# Designing a minibinder for a bacterial rhodanese domain-containing protein

An arginine stands out at this site on a bacterial rhodanese domain-containing protein. It lies on a helix with a tyrosine, serines and isoleucines, just after a short loop rich in glycine.

Target sequence: MIGGMKAWHAAGFSTERIGQMSVHELNERKSSLQVLDVRSPGEWKKGHVPGARHVYVPELGKRIGELDRNKQTAVYCGSGYRASIATSILKPQGFKELWNIPGSWEAWKKAKLPVEGADSE

Starting binder, 88 residues: DYDYDKEEIKEIIKYLEEKKIIKNNPLVKQVIKLLKQLIKKKKFNEEVYDVLIALFALVILWENGIITKEAASENLDKFIEFLKKFLN

Predicted starting complex, target first:
């Protein structure tokens, strides 16, 4: 992921900052976090972070009520841009501890971290 | 692997171009223009696809009053910055 993600965070989406959490830290903490995968249903079915919740980002506005606003929430997508949309929605809705995952799913795959849900012949 | 469904991509772009709010927004127009250039030059990868679907989601959320104009503009600027760099 090139400089766009840094610029995204520097733009300040609220008075509270979006945290940055590496895929390695996410892997260590995922069981204690609300992990949100905002990718397409097809991408989800090809594999996702173990224990993640799936909310396709165009549907997030209707499904915010399914999420716990008081939990630390890590948001990821393919490479970061869909996650940026998601955090832009979640932050004003009272999600106080949001984490971006630099490189998102691409970084997770590159690091060869555990995958759930991947089932192919 | 960047073997994305070309017809799906074309349909998403057509959908975006038909939306009145987005049709008249210069930032959205610029993102669509850059995406079309990247498709024509066959420089479409996972990051460009991420931006395309992010724009698609942004339009839906904006039309439904879910994302604010300010948040939408901030995201569009990031899309443009990335796409311009990638095109070069």
């Amino acid at each position: 992921m090139i400089g766009g993600m840094k610029a995204w965070h520097a733009a300040g989406f609220s008075t509270e900052r979006i945290g940055q959490m590496s895929v390695h830290e996410l892997n260590e903490r995922k069981s204690s976090l609300q992990v949100l995968d905002v990718r397409s249903p097809g991408e989800w079915k090809k594999g996702h972070v173990p224990g993640a919740r799936h909310v396709y980002v165009p549907e997030l506005g209707k499904r915010i009520g399914e999420l716990d606003r008081n939990k630390q929430t890590a948001v990821y997508c393919g490479s970061g841009y869909r996650a940026s949309i998601a955090t832009s929605i979640l932050k004003p809705q009272g999600f106080k501890e949001l984490w971006n995952i630099p490189g998102s799913w691409e970084a997770w795959k590159k690091a060869k971290l555990p995958v759930e849900g991947a089932d192919s012949e | 692997d960047y073997d994305y469904d070309k017809e799906e991509i074309k349909e998403i772009i057509k959908y975006l171009e038909e939306k009145k709010i987005i049709k008249n927004n210069p930032l959205v127009k610029q993102v669509i223009k850059l995406l079309k250039q990247l498709i024509k030059k066959k420089k479409f990868n996972e990051e460009v696809y991420d931006v395309l679907i992010a724009l698609f989601a942004l339009v839906i959320l904006w039309e439904n009053g879910i994302i604010t104009k300010e948040a939408a503009s901030e995201n569009l600027d990031k899309f443009i910055e990335f796409l311009k760099k990638f095109l070069n």

All structures and binding outcomes here come from computer prediction, not from experiment.

The arginine is target R82, and it forms a salt bridge with D50 on the binder's third helix. Along that helix, V51 meets target Y81, A54 meets R82 and I85, L58 meets I85, and L61 meets I89. From the binder's fourth helix, N75 hydrogen-bonds to target S84 and S88, and F82 rests on Y81. Each round alters the working design, meaning the best binder so far.

## Round 1: F56→W and I60→V

Both positions lie on the binder's third helix, and neither has a lasting contact with the target. The pair is predicted to weaken binding and is dropped. The larger W56 reaches target Y56 and P58, while V60 grazes P58. The added contact does not explain the loss, and the two changes cannot be separated.

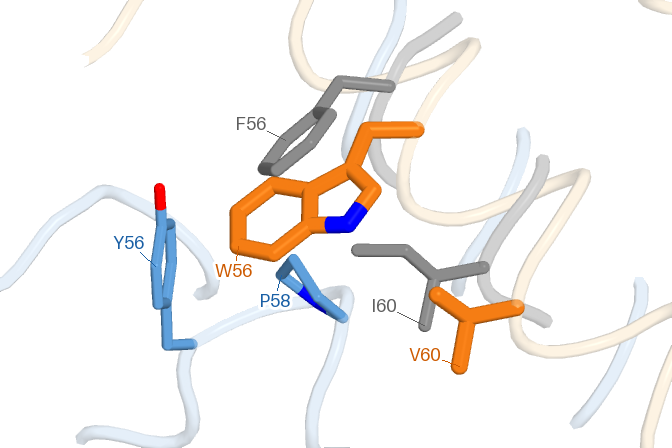
F56→W and I60→V near target Y56 and P58, with old side chains gray, new ones orange and target residues blue. The close-ups each come from a single predicted structure, whose polar contacts are dashed; the text goes by what most predictions agree on, which may be fewer bonds.

## Round 2: K78→I and K85→T

On the binder's fourth helix, K78 brushes target Y81 and S84, while K85 stays clear of the target. Predicted affinity falls sharply, and the starting design stays. The variant cannot be placed reliably on the target. Both changes remove a positive charge and add a β-branched residue, which helices tend to disfavor, but the cause is uncertain.

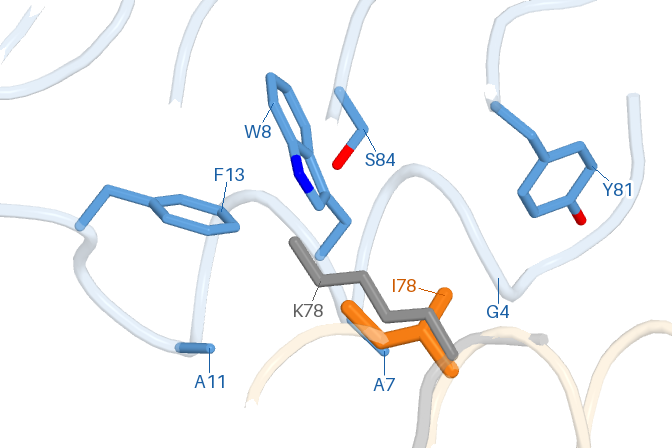
K78→I laid onto the earlier pose, with target residues including W8, Y81 and S84.

## Round 3: A71→T

A71, on the binder's fourth helix, makes only glancing contact with target S88. The change is computed to be strongly unfavorable and is discarded. No dependable binding position emerges. Threonine may be too bulky here, or may suit the helix less well than alanine.

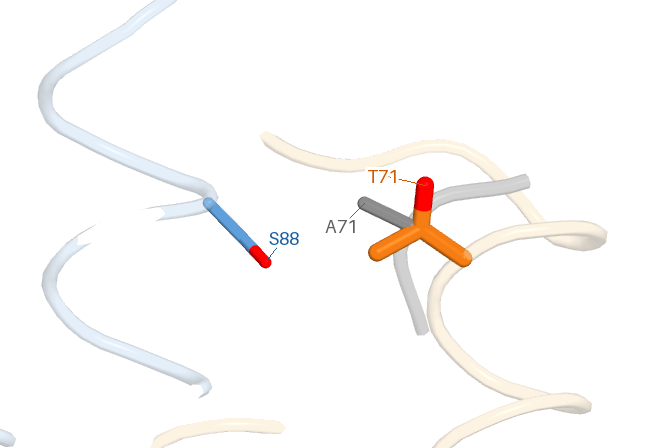
A71→T beside target S88.

## Round 4: K78→Y

Binder K78, at the fringe of target Y81 and S84, now changes alone to an aromatic residue. Predicted binding is much weaker, so the lysine stays. Again the model finds no convincing arrangement, leaving no contacts to explain the loss. The result speaks only for tyrosine in the starting design.

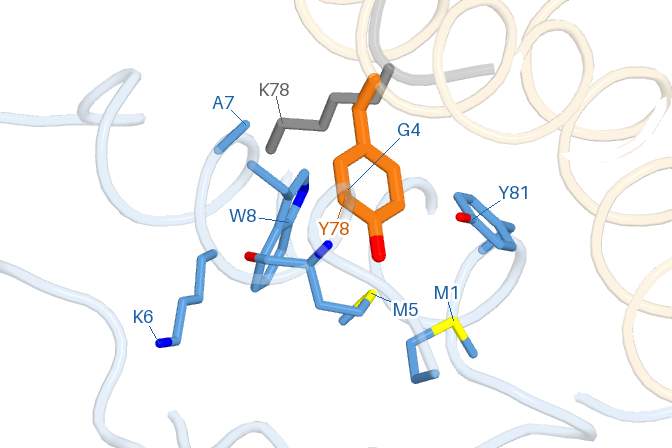
K78→Y laid onto the earlier pose, with target residues including M5, W8 and Y81.

## Round 5: I67→M

I67 sits in the loop between the binder's third and fourth helices, just grazing target S88. The change is predicted to strengthen binding greatly, and this variant becomes the working design.

M67 settles against target I85 and I89, and the binder shifts. Binder D50 gains a hydrogen bond to the backbone of target G78, and binder F56 meets P58. Methionine's long, flexible chain probably reaches a hydrophobic patch that the branched isoleucine misses, helping to seat the whole interface.

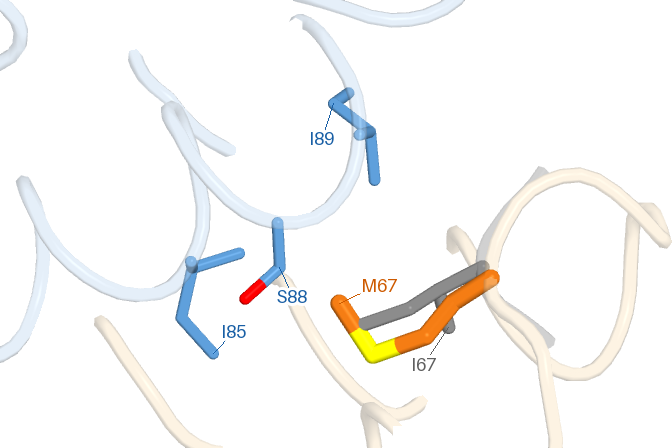
I67→M with target I85, S88 and I89.

## Round 6: E46→Y

E46, on the binder's third helix, lies near another negative charge, target E106. Predicted affinity falls, and the glutamate is kept. Y46 hydrogen-bonds to target E43 and R82 and lies against G78 and E106, but binder D50 loses its bonds to the backbone of G78 and R82. In this design, the disturbance to D50 may outweigh the ring's new contacts.

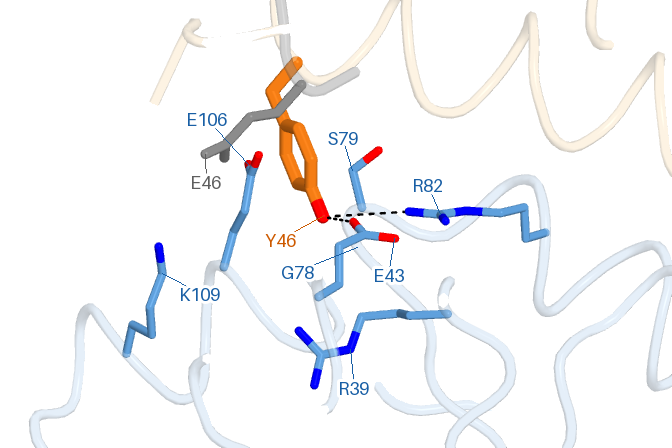
E46→Y among target residues including E43, G78, R82 and E106.

## Round 7: A57→T and E74→Y

A57, on the binder's third helix, nestles against target V57 and P58. E74, on the fourth, has no regular partner. Together the changes are computed to be highly unfavorable, and neither is kept.

T57 retains alanine's contacts and adds target I85, while Y74 skims S84. Binder D50 loses its backbone bonds to G78 and Y81, and binder F56 leaves P58. Extra bulk at position 57 could be levering the helix away, though Y74 may also contribute.

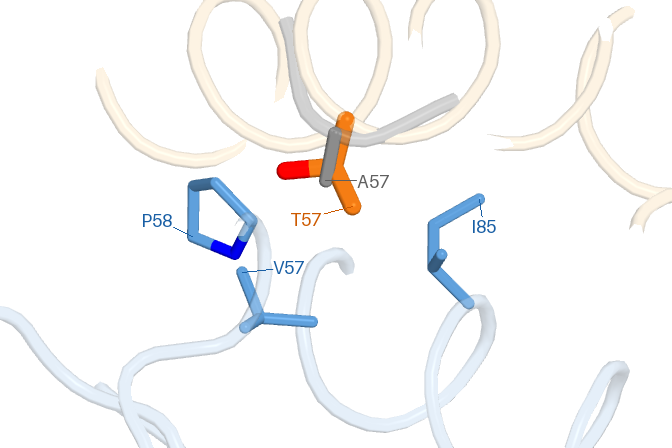
A57→T with target V57, P58 and I85.

## Round 8: E46→R

This change reverses the charge of binder E46, the neighbor of target E106. It is predicted to weaken binding severely and is set aside. The binder adopts a different position, in which R46 has no persistent contact. Although arginine could pair with E106, it might also be repelled by nearby target R82.

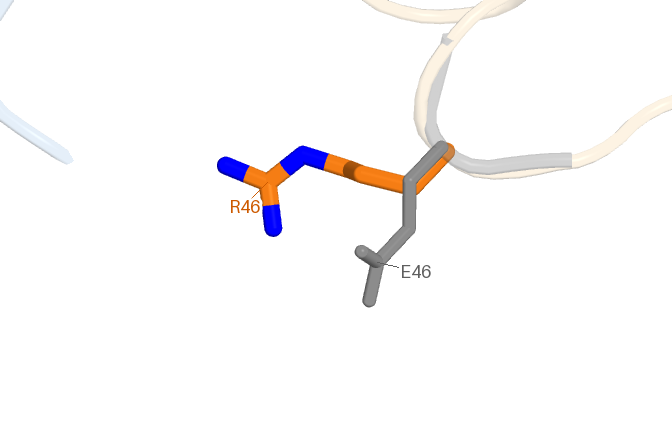
E46→R with the old binder laid onto the new pose and no target residue close enough to draw.

## Round 9: I53→E and N88→Q

I53, on the binder's third helix, touches target Y56, P58 and R82. N88 ends the binder chain and has no stable contact. Predicted affinity rises, and both changes join the working design.

E53 keeps only the R82 contact, and Q88 remains free. Binder E46 now meets target G78, hydrogen-bonds to S79 and forms a salt bridge with R82, while D50 gives up its G78 bond. A more acidic surface around the arginine plausibly helps, although neither change is tested alone.

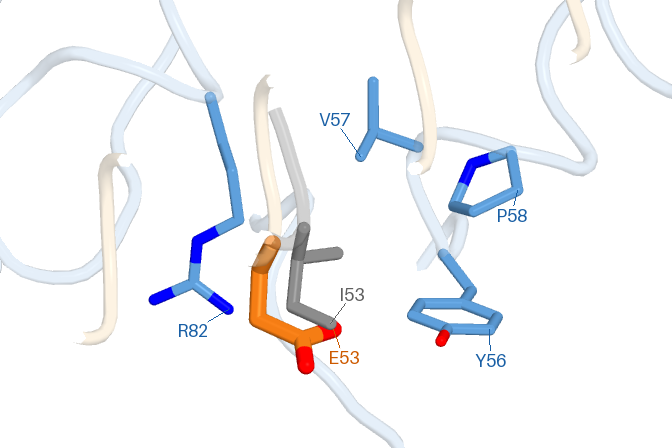
I53→E with target Y56, V57, P58 and R82.

## Round 10: L61→E

L61, on the binder's third helix, rests against target I89. Replacing it brings a steep fall in predicted affinity, so leucine stays.

E61 still touches I89 and hydrogen-bonds to the backbone of target L60 and G61. Binder E47 picks up Y81 and D50 leans on S79, but E46 loses its hold on G78, S79 and R82. A charge beside the hydrophobic patch is probably costly to strip of water, and it seems to unsettle the helix's other end.

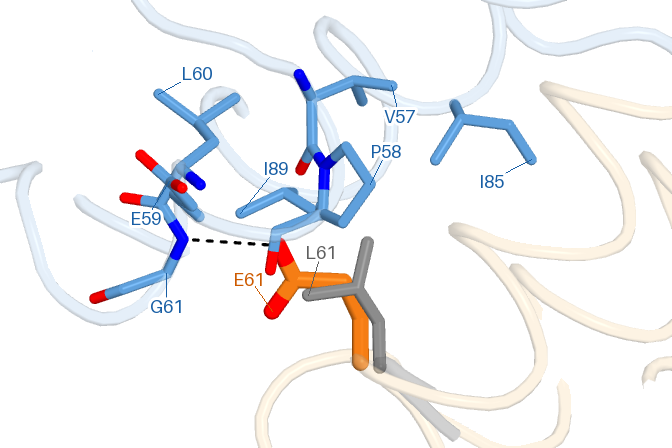
L61→E among target residues including L60, G61 and I89.

## Round 11: F56→H and T68→S

In the current working design, neither F56 on the binder's third helix nor T68 in the following loop engages the target consistently. Predicted affinity is essentially unchanged, and the pair is not adopted. H56 and S68 also stay out of contact, which likely explains the tolerance.

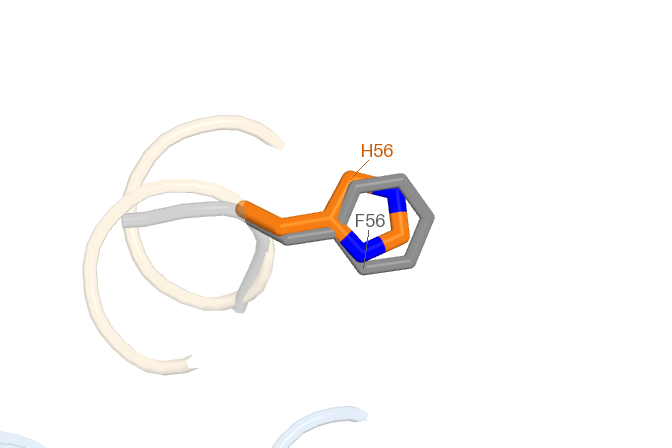
F56→H, with no target residue close enough to draw.

## Round 12: E46→Y and L61→A

Binder E46 now bonds to target S79 and R82 and touches G78 and E106, though it sits near the like charges of E43 and E106. Binder L61 contacts I89. The combination is computed to be about neutral and is not carried forward.

Y46 hydrogen-bonds to target E43 and lies against E43, G78 and E106. A61 still reaches I89, and binder E53 gains a salt bridge with R82. Meanwhile, D50 loses its bond to the Y81 backbone, and binder I66 and M67 part from G61 and I89, respectively. These gains and losses may cancel.

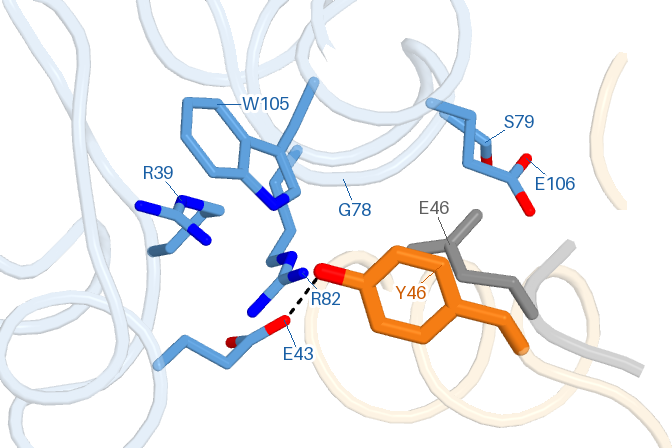
E46→Y among target residues including E43, G78, R82 and E106.

## Round 13: F56→H

Binder F56, still without a regular partner, changes by itself. Predicted binding holds level, and phenylalanine remains. H56 forms no lasting contact, while binder D50 moves against target S79 as E46 loses its hydrogen bond there. The interface appears not to depend on the phenyl ring.

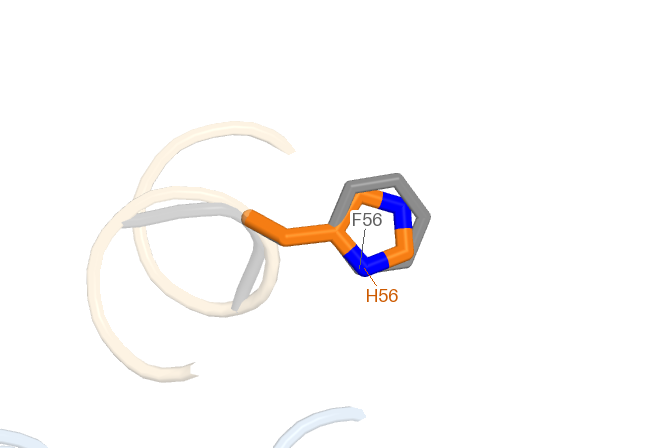
F56→H on the binder, with no target residue within drawing range.

## Round 14: D77→K

D77 lies on the binder's fourth helix and makes no sustained contact with the target. Reversing its charge makes little difference to predicted affinity, and the working design stands. K77 finds no partner either, so charge here probably matters little. Binder D50 again gains contact with target S79 while E46 loses its bond to it.

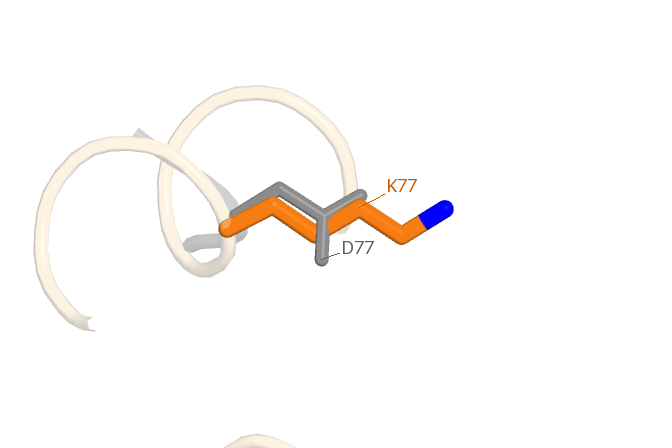
D77→K, with no target residue near enough to show.

## Round 15: D50→W and V51→F

Binder D50 hydrogen-bonds to the target backbone from S79 through R82 and to the S79 side chain. It also touches Y81 and forms a salt bridge with R82. Its neighbor V51 rests on Y81. The two changes are predicted to weaken binding drastically and are rejected.

The variant has no reliable placement. Tryptophan cannot mimic a small carboxylate accepting hydrogen bonds at the start of a helix, which is a likely cause, but crowding by F51 cannot be excluded.

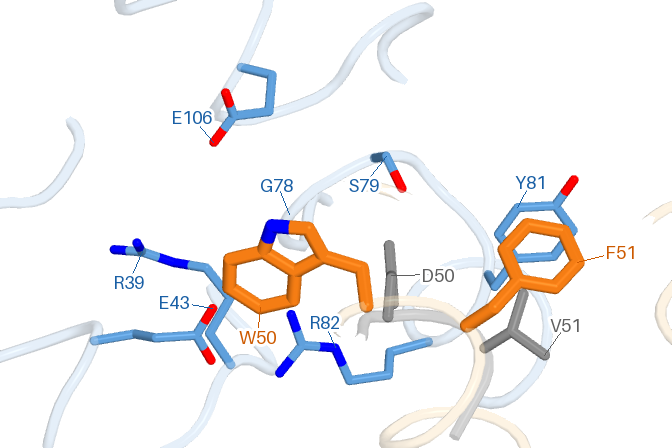
D50→W and V51→F laid onto the earlier pose, with target residues including S79, Y81 and R82.

## Round 16: K78→Y

This change returns in a design where binder K78 hydrogen-bonds to target S84. Predicted affinity stays about the same, and lysine is retained. Y78 lies against target Y81 and S84, while binder N75 loses some contact with S84. Compared with round 4, the interface may now be seated firmly enough to accommodate the ring.

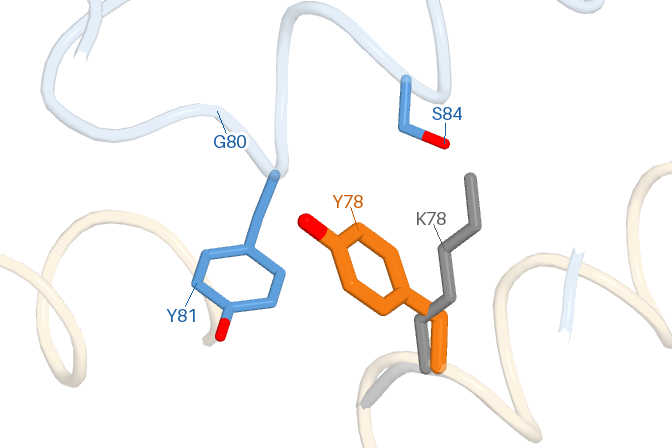
K78→Y near target G80, Y81 and S84, with the old binder laid onto the new pose.

## Round 17: K33→S and E46→Y

K33, on the binder's second helix, has no target partner, whereas binder E46 bonds to target S79 and R82. The pair is computed to be neither favorable nor unfavorable, and it is not taken up.

S33 remains out of contact. Y46 again hydrogen-bonds to target E43 and touches G78 and E106, and binder D50 gains contact with S79. Unlike in round 6, D50 keeps its bond to the R82 backbone, which may be why tyrosine is tolerated.

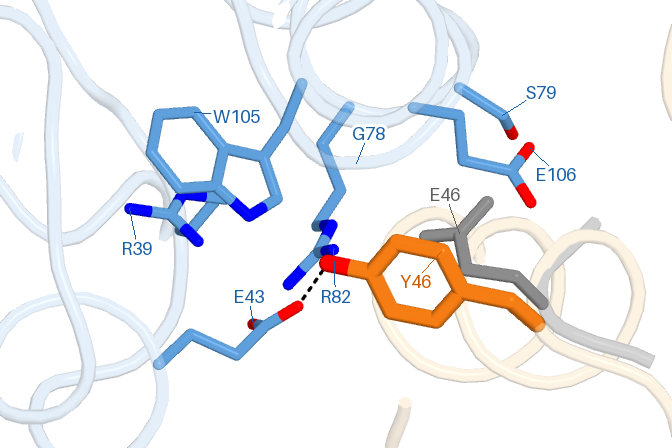
E46→Y with surrounding target residues, including E43, G78, S79 and E106.

## The resulting design

The best design overall comes from round 9 and carries I53→E, I67→M and N88→Q. Its interface is modelled with confidence, and its predicted binding is much stronger than that of the starting design.

Final sequence: DYDYDKEEIKEIIKYLEEKKIIKNNPLVKQVIKLLKQLIKKKKFNEEVYDVLEALFALVILWENGIMTKEAASENLDKFIEFLKKFLQ

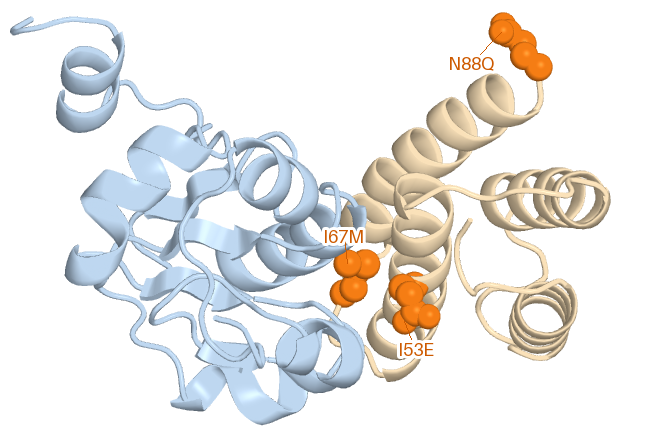
The final complex, with the target pale blue, the binder pale orange and side chains that differ from the start as orange spheres.

## What this target wants from a binder

The predictions favor an acidic surface facing target R82. At its center, binder D50 pairs with the arginine and bonds to the S79–R82 backbone, flanked by E46 and E53. Tyrosine can stand in at position 46 in the later design, but without predicted gain.

They also favor hydrophobic cover for target I85 and I89. Flexible M67 gives the clearest predicted improvement from a single change, alongside binder L58, L61 and I66. Binder V51, F79 and F82 surround target Y81, the small A54 and A57 fit close to the target, and polar N75 and K78 supply hydrogen bonds to its serines.

The predictions argue against arginine at binder position 46, glutamate at 61 and threonine at 71. Added bulk at 50, 51 or 57 is suspect too, though tested only in paired changes. Histidine at 56 and lysine at 77 are tolerated. Extra contacts alone do not raise predicted affinity, particularly when D50 or E46 loses its hold in exchange.